Side chain replacements in a minibinder against glutathione peroxidase 2

The starting design is an 87-residue minibinder that rests its second helix and its second and third strands against glutathione peroxidase 2 from Caenorhabditis elegans, on a site made mostly of loops.

Target sequence: MASVHGITVKNAQGEDTPLSNYQGKVLIIVNVASQCGLTNSNYNQFKELLDVYKKDGLEVLAFPCNQFGGQEPSCEIDIAAFVADKFKFEPTLFQKIDVNGDNTAPLYKFLKQEKGGFLVDAIKWNFTKFLVGRDGHVIKRFSPTTEPKDMKKDIEAALQAKL

Starting binder sequence: EETKNITKEGLKKLLKSAKDFELMDAEVDEKTGSIIVRAWKRDKNGKMRRITFIPNFKNYKEMSEMMIEVLKVVDKVEERYFERLAQ

Backbone model:
Amino acid sequence: MASVHGITVKNAQGEDTPLSNYQGKVLIIVNVASQCGLTNSNYNQFKELLDVYKKDGLEVLAFPCNQFGGQEPSCEIDIAAFVADKFKFEPTLFQKIDVNGDNTAPLYKFLKQEKGGFLVDAIKWNFTKFLVGRDGHVIKRFSPTTEPKDMKKDIEAALQAKL
Amino acid sequence: EETKNITKEGLKKLLKSAKDFELMDAEVDEKTGSIIVRAWKRDKNGKMRRITFIPNFKNYKEMSEMMIEVLKVVDKVEERYFERLAQ
Repeated sequence: MASVHGITVKNAQGEDTPLSNYQGKVLIIVNVASQCGLTNSNYNQFKELLDVYKKDGLEVLAFPCNQFGGQEPSCEIDIAAFVADKFKFEPTLFQKIDVNGDNTAPLYKFLKQEKGGFLVDAIKWNFTKFLVGRDGHVIKRFSPTTEPKDMKKDIEAALQAKL
Repeated sequence: EETKNITKEGLKKLLKSAKDFELMDAEVDEKTGSIIVRAWKRDKNGKMRRITFIPNFKNYKEMSEMMIEVLKVVDKVEERYFERLAQ
């Protein structure tokens, strides 16, 4: 049965990065934007989650996406610099991608297939979250308006599960 | 099966009346960049009807604010729907 670990993505420098590098980790995979009303709260709270849970195997994998109101127009290196400067943390940032439409990245085709929305599988807005277990399968999809701090119980359960 | 183009005020009114709908969803139309809001309710004969609303907006800042408010309401309608199914 396929998992995210069989998928290769490009990092912020455009280099191939196999997600098998994250075997055994619990992942939050999130599409992000720098100019969204949800940006500040999400990045601050992801930093807080990593401060607590990174030692236990939590990673946040952030994928810039410009498909929602054009709120991520910058190149990946400038995005990384912006996040580091403003939020004082360096998330694992990847290449800007499409999450909907004909050019949807393979990762997001997999994520939506594993955990679609209720009536529509499409990603609805910036900061849609997928929680991925240590085995590379999607545990849960979270709405853009769900704050990262409200994911804590699901994160803890995922971290306690054995591979 | 009807589509209505609405104003910002029309969207606010729609969101205030969300309790009148059994289901709602929303998405961004990839081709037009518009917000699409769909809402379902049963008519007097028990038949499920869908109404599609497309709000206008002046710029991307206004669109972003609108979509966030829409998603808050859509999430609540979805939660209510699943609570009713569990009963």

Binder residues V28, M63, S64, M67 and L71 gather around the target's W125, while L23, E78, Y81 and F82 surround its F118. Binder D25 and W40 lie against target L119, and binder D75 hydrogen bonds to target S143 and T145. Every structure here, and every verdict on whether binding rises, falls or holds, is computed rather than measured.

In trial 1, what follows from the replacements Y60M and E78L? Both sit in the binder's second helix, where Y60 touches target G69 and E78 touches target F118.

Prediction: The variant ranks about level with the start, which remains the running best. Both new side chains keep their partners, suggesting that neither contact requires the original ring or charge.

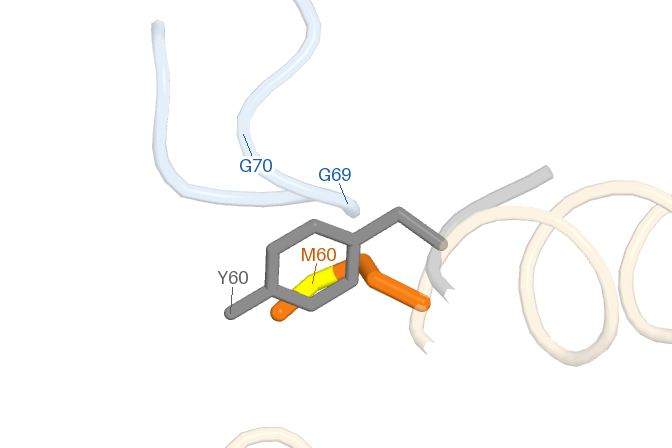
Y60M beside target G69 and G70, with the old side chain in gray, the new one in orange and target residues in blue. Throughout, dashed lines are the polar contacts of just the one model drawn; a bond that most other predictions lack is treated as absent in the text.

What does M63Q do in trial 2, putting a polar amide where a helix methionine lies against target W125?

Prediction: The ranking is essentially unchanged, and the replacement is not kept. Q63 finds no lasting partner, so the methionine contact seems dispensable, although new contacts from binder D25 and E27 to target V120 may compensate.

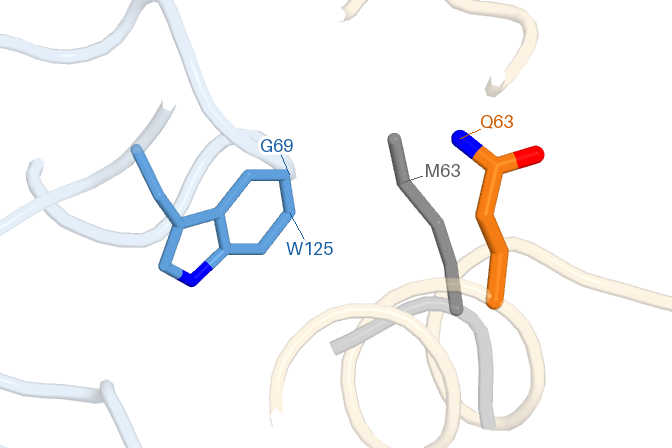
M63Q with target G69 and W125.

How does trial 3 fare with W40L, M63Y and D75T? W40, on the third strand, meets target L119; on the helix, M63 meets target W125 and D75 bonds to target S143 and T145.

Prediction: It comes out far behind the start, with no reliable placement on the target. Threonine may be unable to reproduce the carboxylate's hydrogen bonds, but shrinking W40 or adding a ring at 63 could also be responsible.

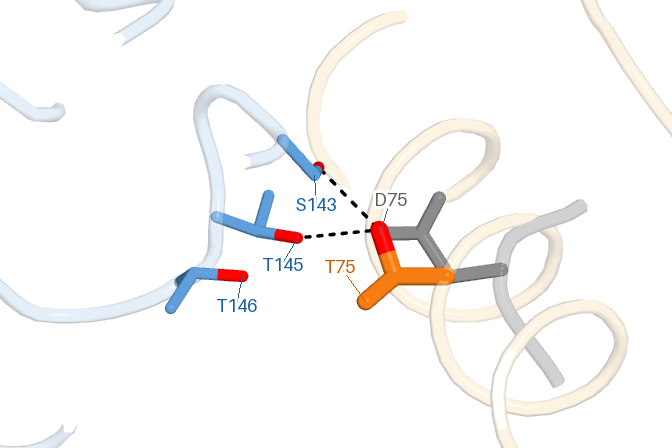
D75T with target S143, T145 and T146.

Trial 4 makes a single replacement, I68Y. What happens when this helix isoleucine, which rests on target L38, becomes aromatic?

Prediction: The modelled interaction gets weaker. Y68 still touches target L38 and also reaches T145, and hydrogen bonds appear elsewhere, so the contacts do not explain the loss. A compact aliphatic side chain may simply fit better.

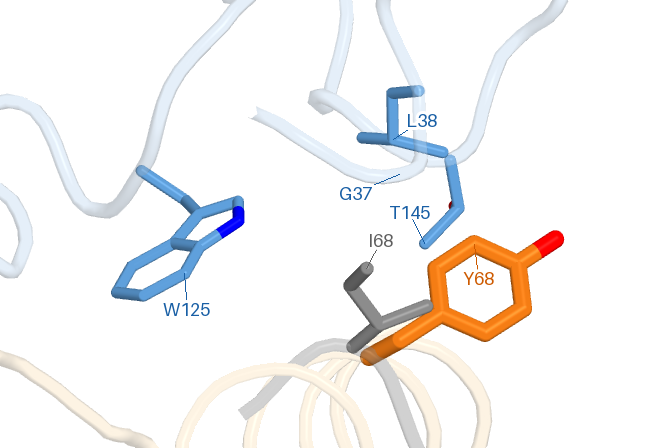
I68Y with target G37, L38, W125 and T145.

Where do L23A, E30A and F82E leave trial 5? Strand residue L23 and helix residue F82 both contact target F118, and loop residue E30 contacts target G101.

Prediction: It ranks lower than the start. A23 and E82 only graze the target, and A30 has no stable contact. A charge beside the target's F118 ring is a plausible cost, though this trial cannot separate the three.

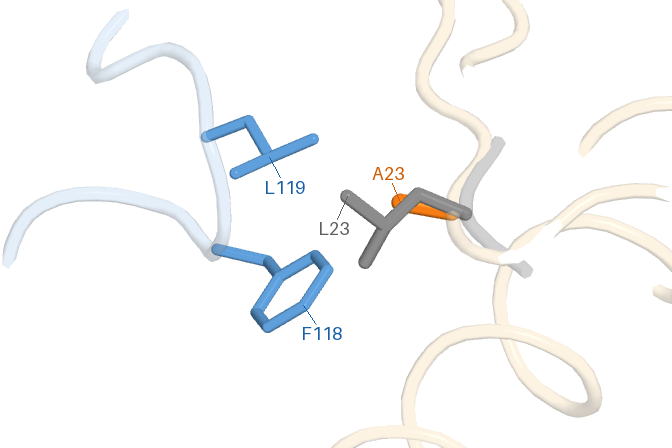
L23A with target F118 and L119.

What comes of D25L, I68Q and F82Y in trial 6? D25, on the second strand, lies against target L119, while I68 and F82 meet target L38 and F118 respectively.

Prediction: There is a large predicted loss, and the binder's position becomes uncertain. Removing the aspartate's charge or offering a polar group to a target leucine could each contribute.

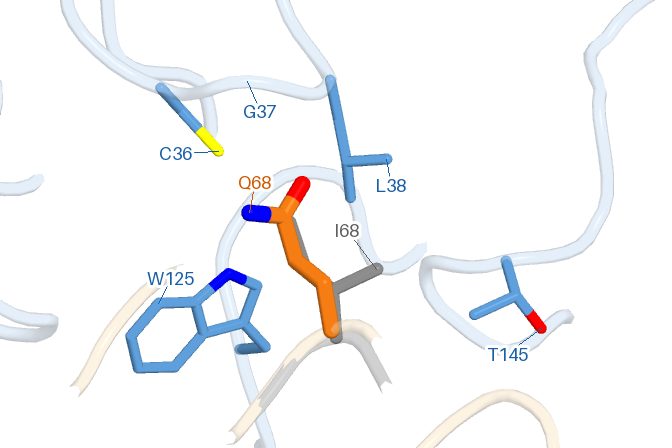
I68Q with target C36, G37, L38, W125 and T145.

And trial 7, with M24I, D25M and I68T? On the second strand, M24 brushes target L119 and D25 sits against it; I68 covers target L38.

Prediction: The variant ranks far below the start, with no dependable bound arrangement. Positions 25 and 68 have again changed together, which casts suspicion on both without isolating either.

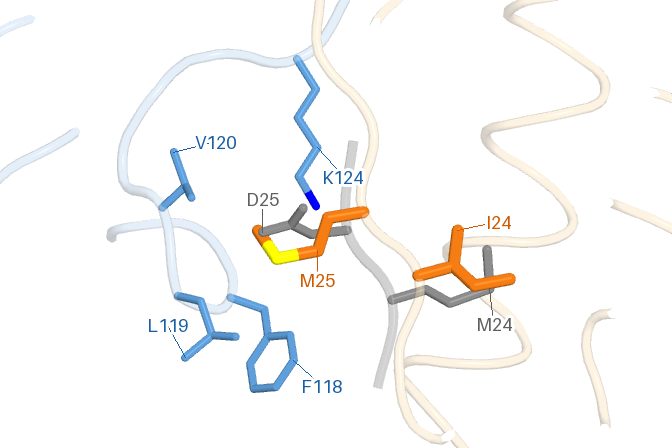
D25M and M24I with target F118, L119, V120 and K124.

Trial 8 pairs D25Q with M67I. How does the design respond, given that D25 touches target L119 and helix residue M67 touches target W125?

Prediction: The modelled interaction gets much weaker, and no trustworthy complex emerges. Glutamine is polar but longer than aspartate and uncharged, while branched isoleucine may follow a tryptophan ring less well than flexible methionine. Either could matter.

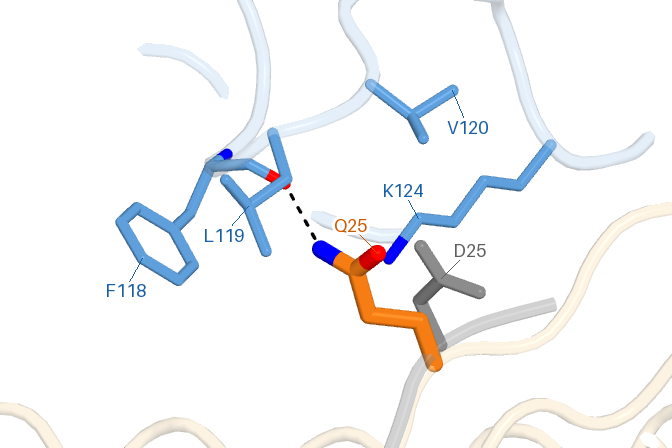
D25Q with target F118, L119, V120 and K124.

What about E30Q and Y81V in trial 9? Loop residue E30 sits by target G101, and helix residue Y81 by target F118.

Prediction: The result is roughly a tie, so the start stays the running best. Q30 hydrogen bonds to target Q67 and touches N100, V81 still reaches target F118, and binder E78 forms a salt bridge with target K124. Added contacts need not raise the rank.

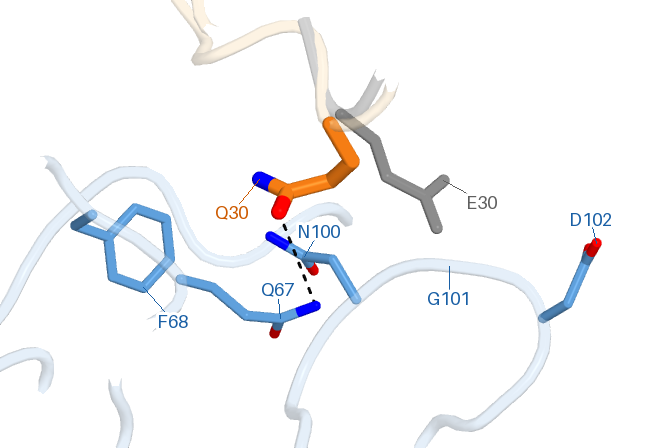
E30Q with target Q67, N100 and G101.

How do R38L, S64G and V77S play out in trial 10? Binder R38, on the third strand, skims target V120. In the helix, S64 bonds to target Q71 and touches W125, while V77 has no regular partner.

Prediction: The variant comes out ahead and becomes the running best, with all three replacements carried forward. The new residues touch the target lightly at most, yet binder D25 now bonds to the backbone of target L119 and contacts V120, and binder L23 reaches target L119. The strand may settle closer to that loop, but similar D25 contacts appeared in trial 5, so they are an incomplete explanation. No single replacement can take the credit.

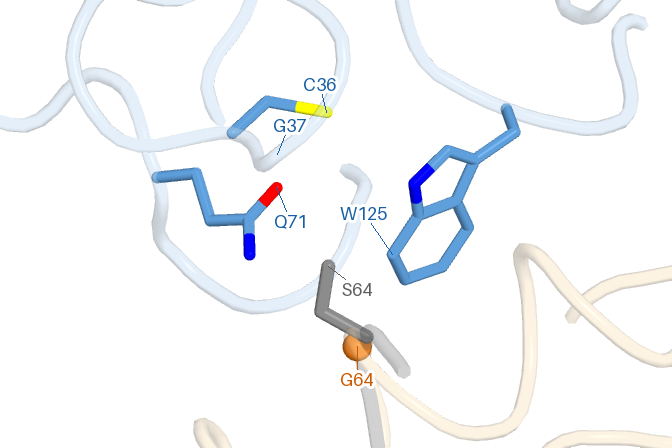
S64G with target C36, G37, Q71 and W125.

On this background, what do E30Q and Y60N bring in trial 11? E30 lies against target G101, and Y60 against target G69.

Prediction: They bring a slight predicted gain, and both join the running best. Q30 again bonds to target Q67 and touches N100, and N60 bonds to the backbone of target G69, while binder M63 loosens from target W125. Neutral amides seem to suit these polar loops, though their separate shares are unknown.

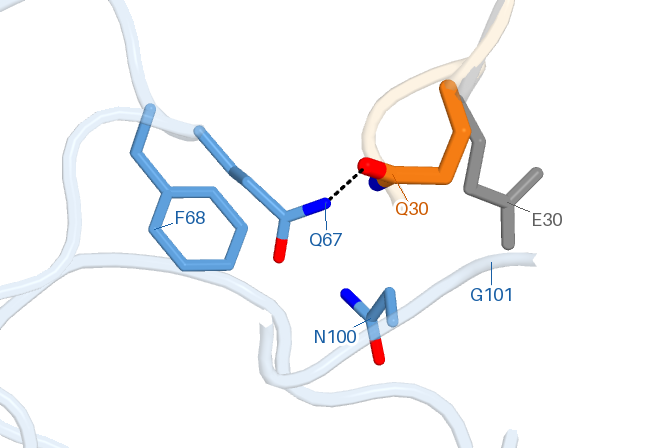
E30Q with target Q67, F68, N100 and G101.

What is the effect of V28M and M63T in trial 12? Strand residue V28 nestles against target F68 and W125, whereas M63 now only brushes target G69 and W125.

Prediction: The design falls far behind the running best and cannot be placed with confidence. Since position 63 tolerated glutamine earlier, crowding by the longer M28 is a reasonable suspect, but threonine could also unsettle the helix.

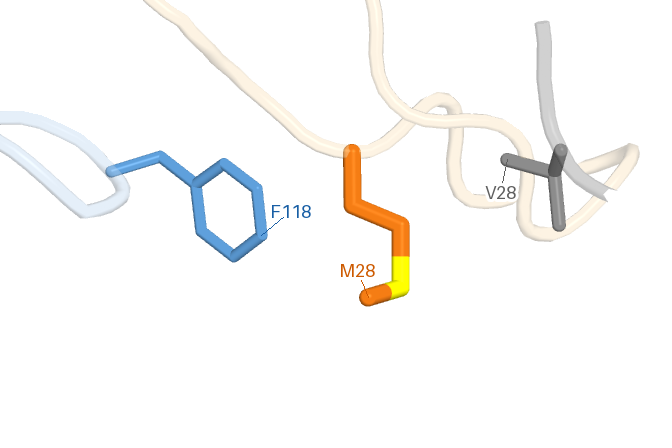
V28M with target F118, the old binder laid onto the new pose.

In trial 13, what does L23A do alone? The strand leucine currently contacts target F118 and L119.

Prediction: It ranks slightly higher and is carried forward. Alanine keeps the contact with target F118 and gives up L119, perhaps leaving that loop more room to approach binder D25. This hints that the loss in trial 5 came from the other replacements, although the background differs.

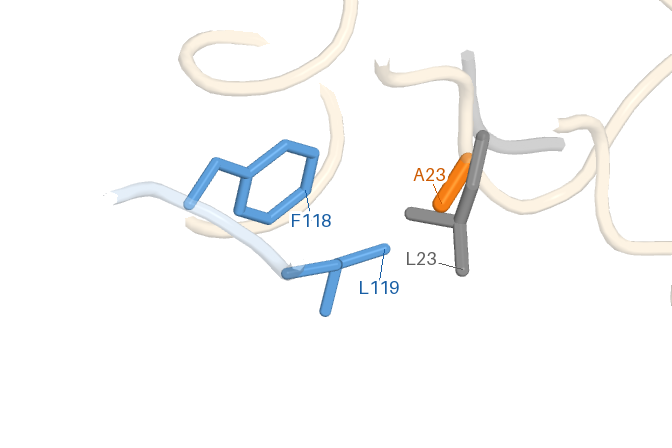
L23A with target F118 and L119.

Where does trial 14 land with D25M and L71W? D25 now touches target F118, L119 and V120, bonds to the backbone of the latter two, and forms a salt bridge with target K124. Helix residue L71 sits among target K124, W125 and P144.

Prediction: The predicted loss is large, leaving no credible binding geometry. Methionine cannot supply the aspartate's polar bonds, and tryptophan may overfill the leucine's space.

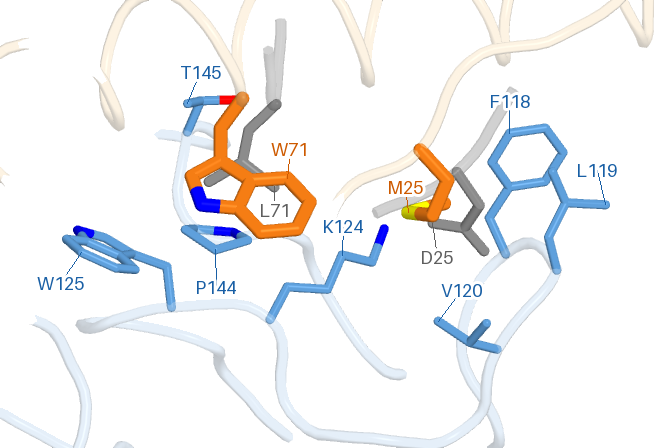
D25M and L71W with target F118, L119, V120, K124, W125 and P144.

What happens with Q30K in trial 15, placing a positive charge where the loop glutamine bonds to target Q67 and touches N100?

Prediction: The modelled interaction holds about steady, and the running best keeps Q30. Lysine loses the hydrogen bond but lies along target Q67, N100 and G101, suggesting that the bond is optional.

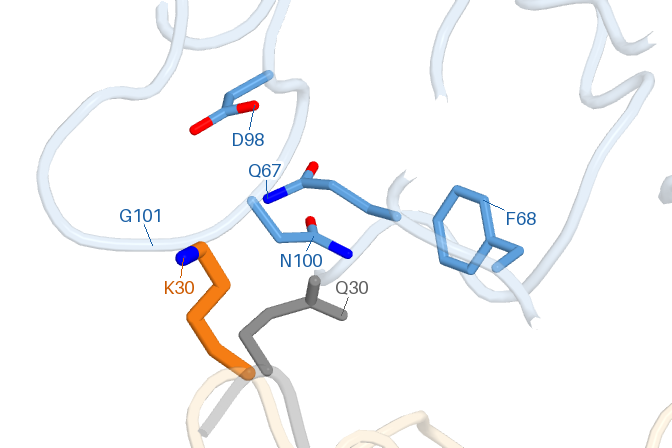
Q30K with target Q67, D98, N100 and G101.

The best design overall is that of trial 13, carrying L23A, E30Q, R38L, Y60N, S64G and V77S. It ranks far above the start, and its interface is predicted with confidence.

Final binder sequence: EETKNITKEGLKKLLKSAKDFEAMDAEVDQKTGSIIVLAWKRDKNGKMRRITFIPNFKNNKEMGEMMIEVLKVVDKSEERYFERLAQ

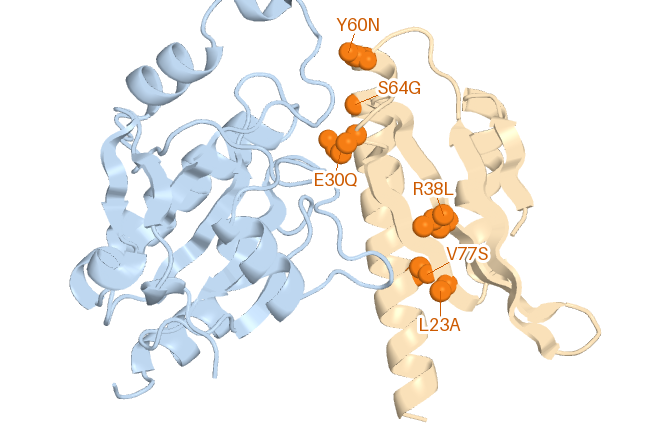
The final complex, with the target in pale blue, the binder in pale orange and side chains that differ from the start as orange spheres.

What, then, does this target want from a binder? The predictions favor hydrophobic cover for two aromatic residues: binder V28, M67 and L71 around target W125, and binder A23, Y81 and F82 around target F118, with binder W40 on neighboring L119. They favor isoleucine over tyrosine at binder position 68, facing target L38. They also favor keeping two binder aspartates, D25 for the target's loop backbone and K124, and D75 for its S143 and T145. Binder positions 30 and 60 are more permissive, with amides slightly preferred as a pair, and binder L38, G64 and S77 are favored as a set.

The changes to avoid are replacing D25 or D75, adding bulk at binder positions 28, 68 or 71, and putting a negative charge at 82. Every variant lacking D25 ranks far lower, but each carries other replacements too. Of these cautions, only the one against I68Y rests on a replacement tested alone.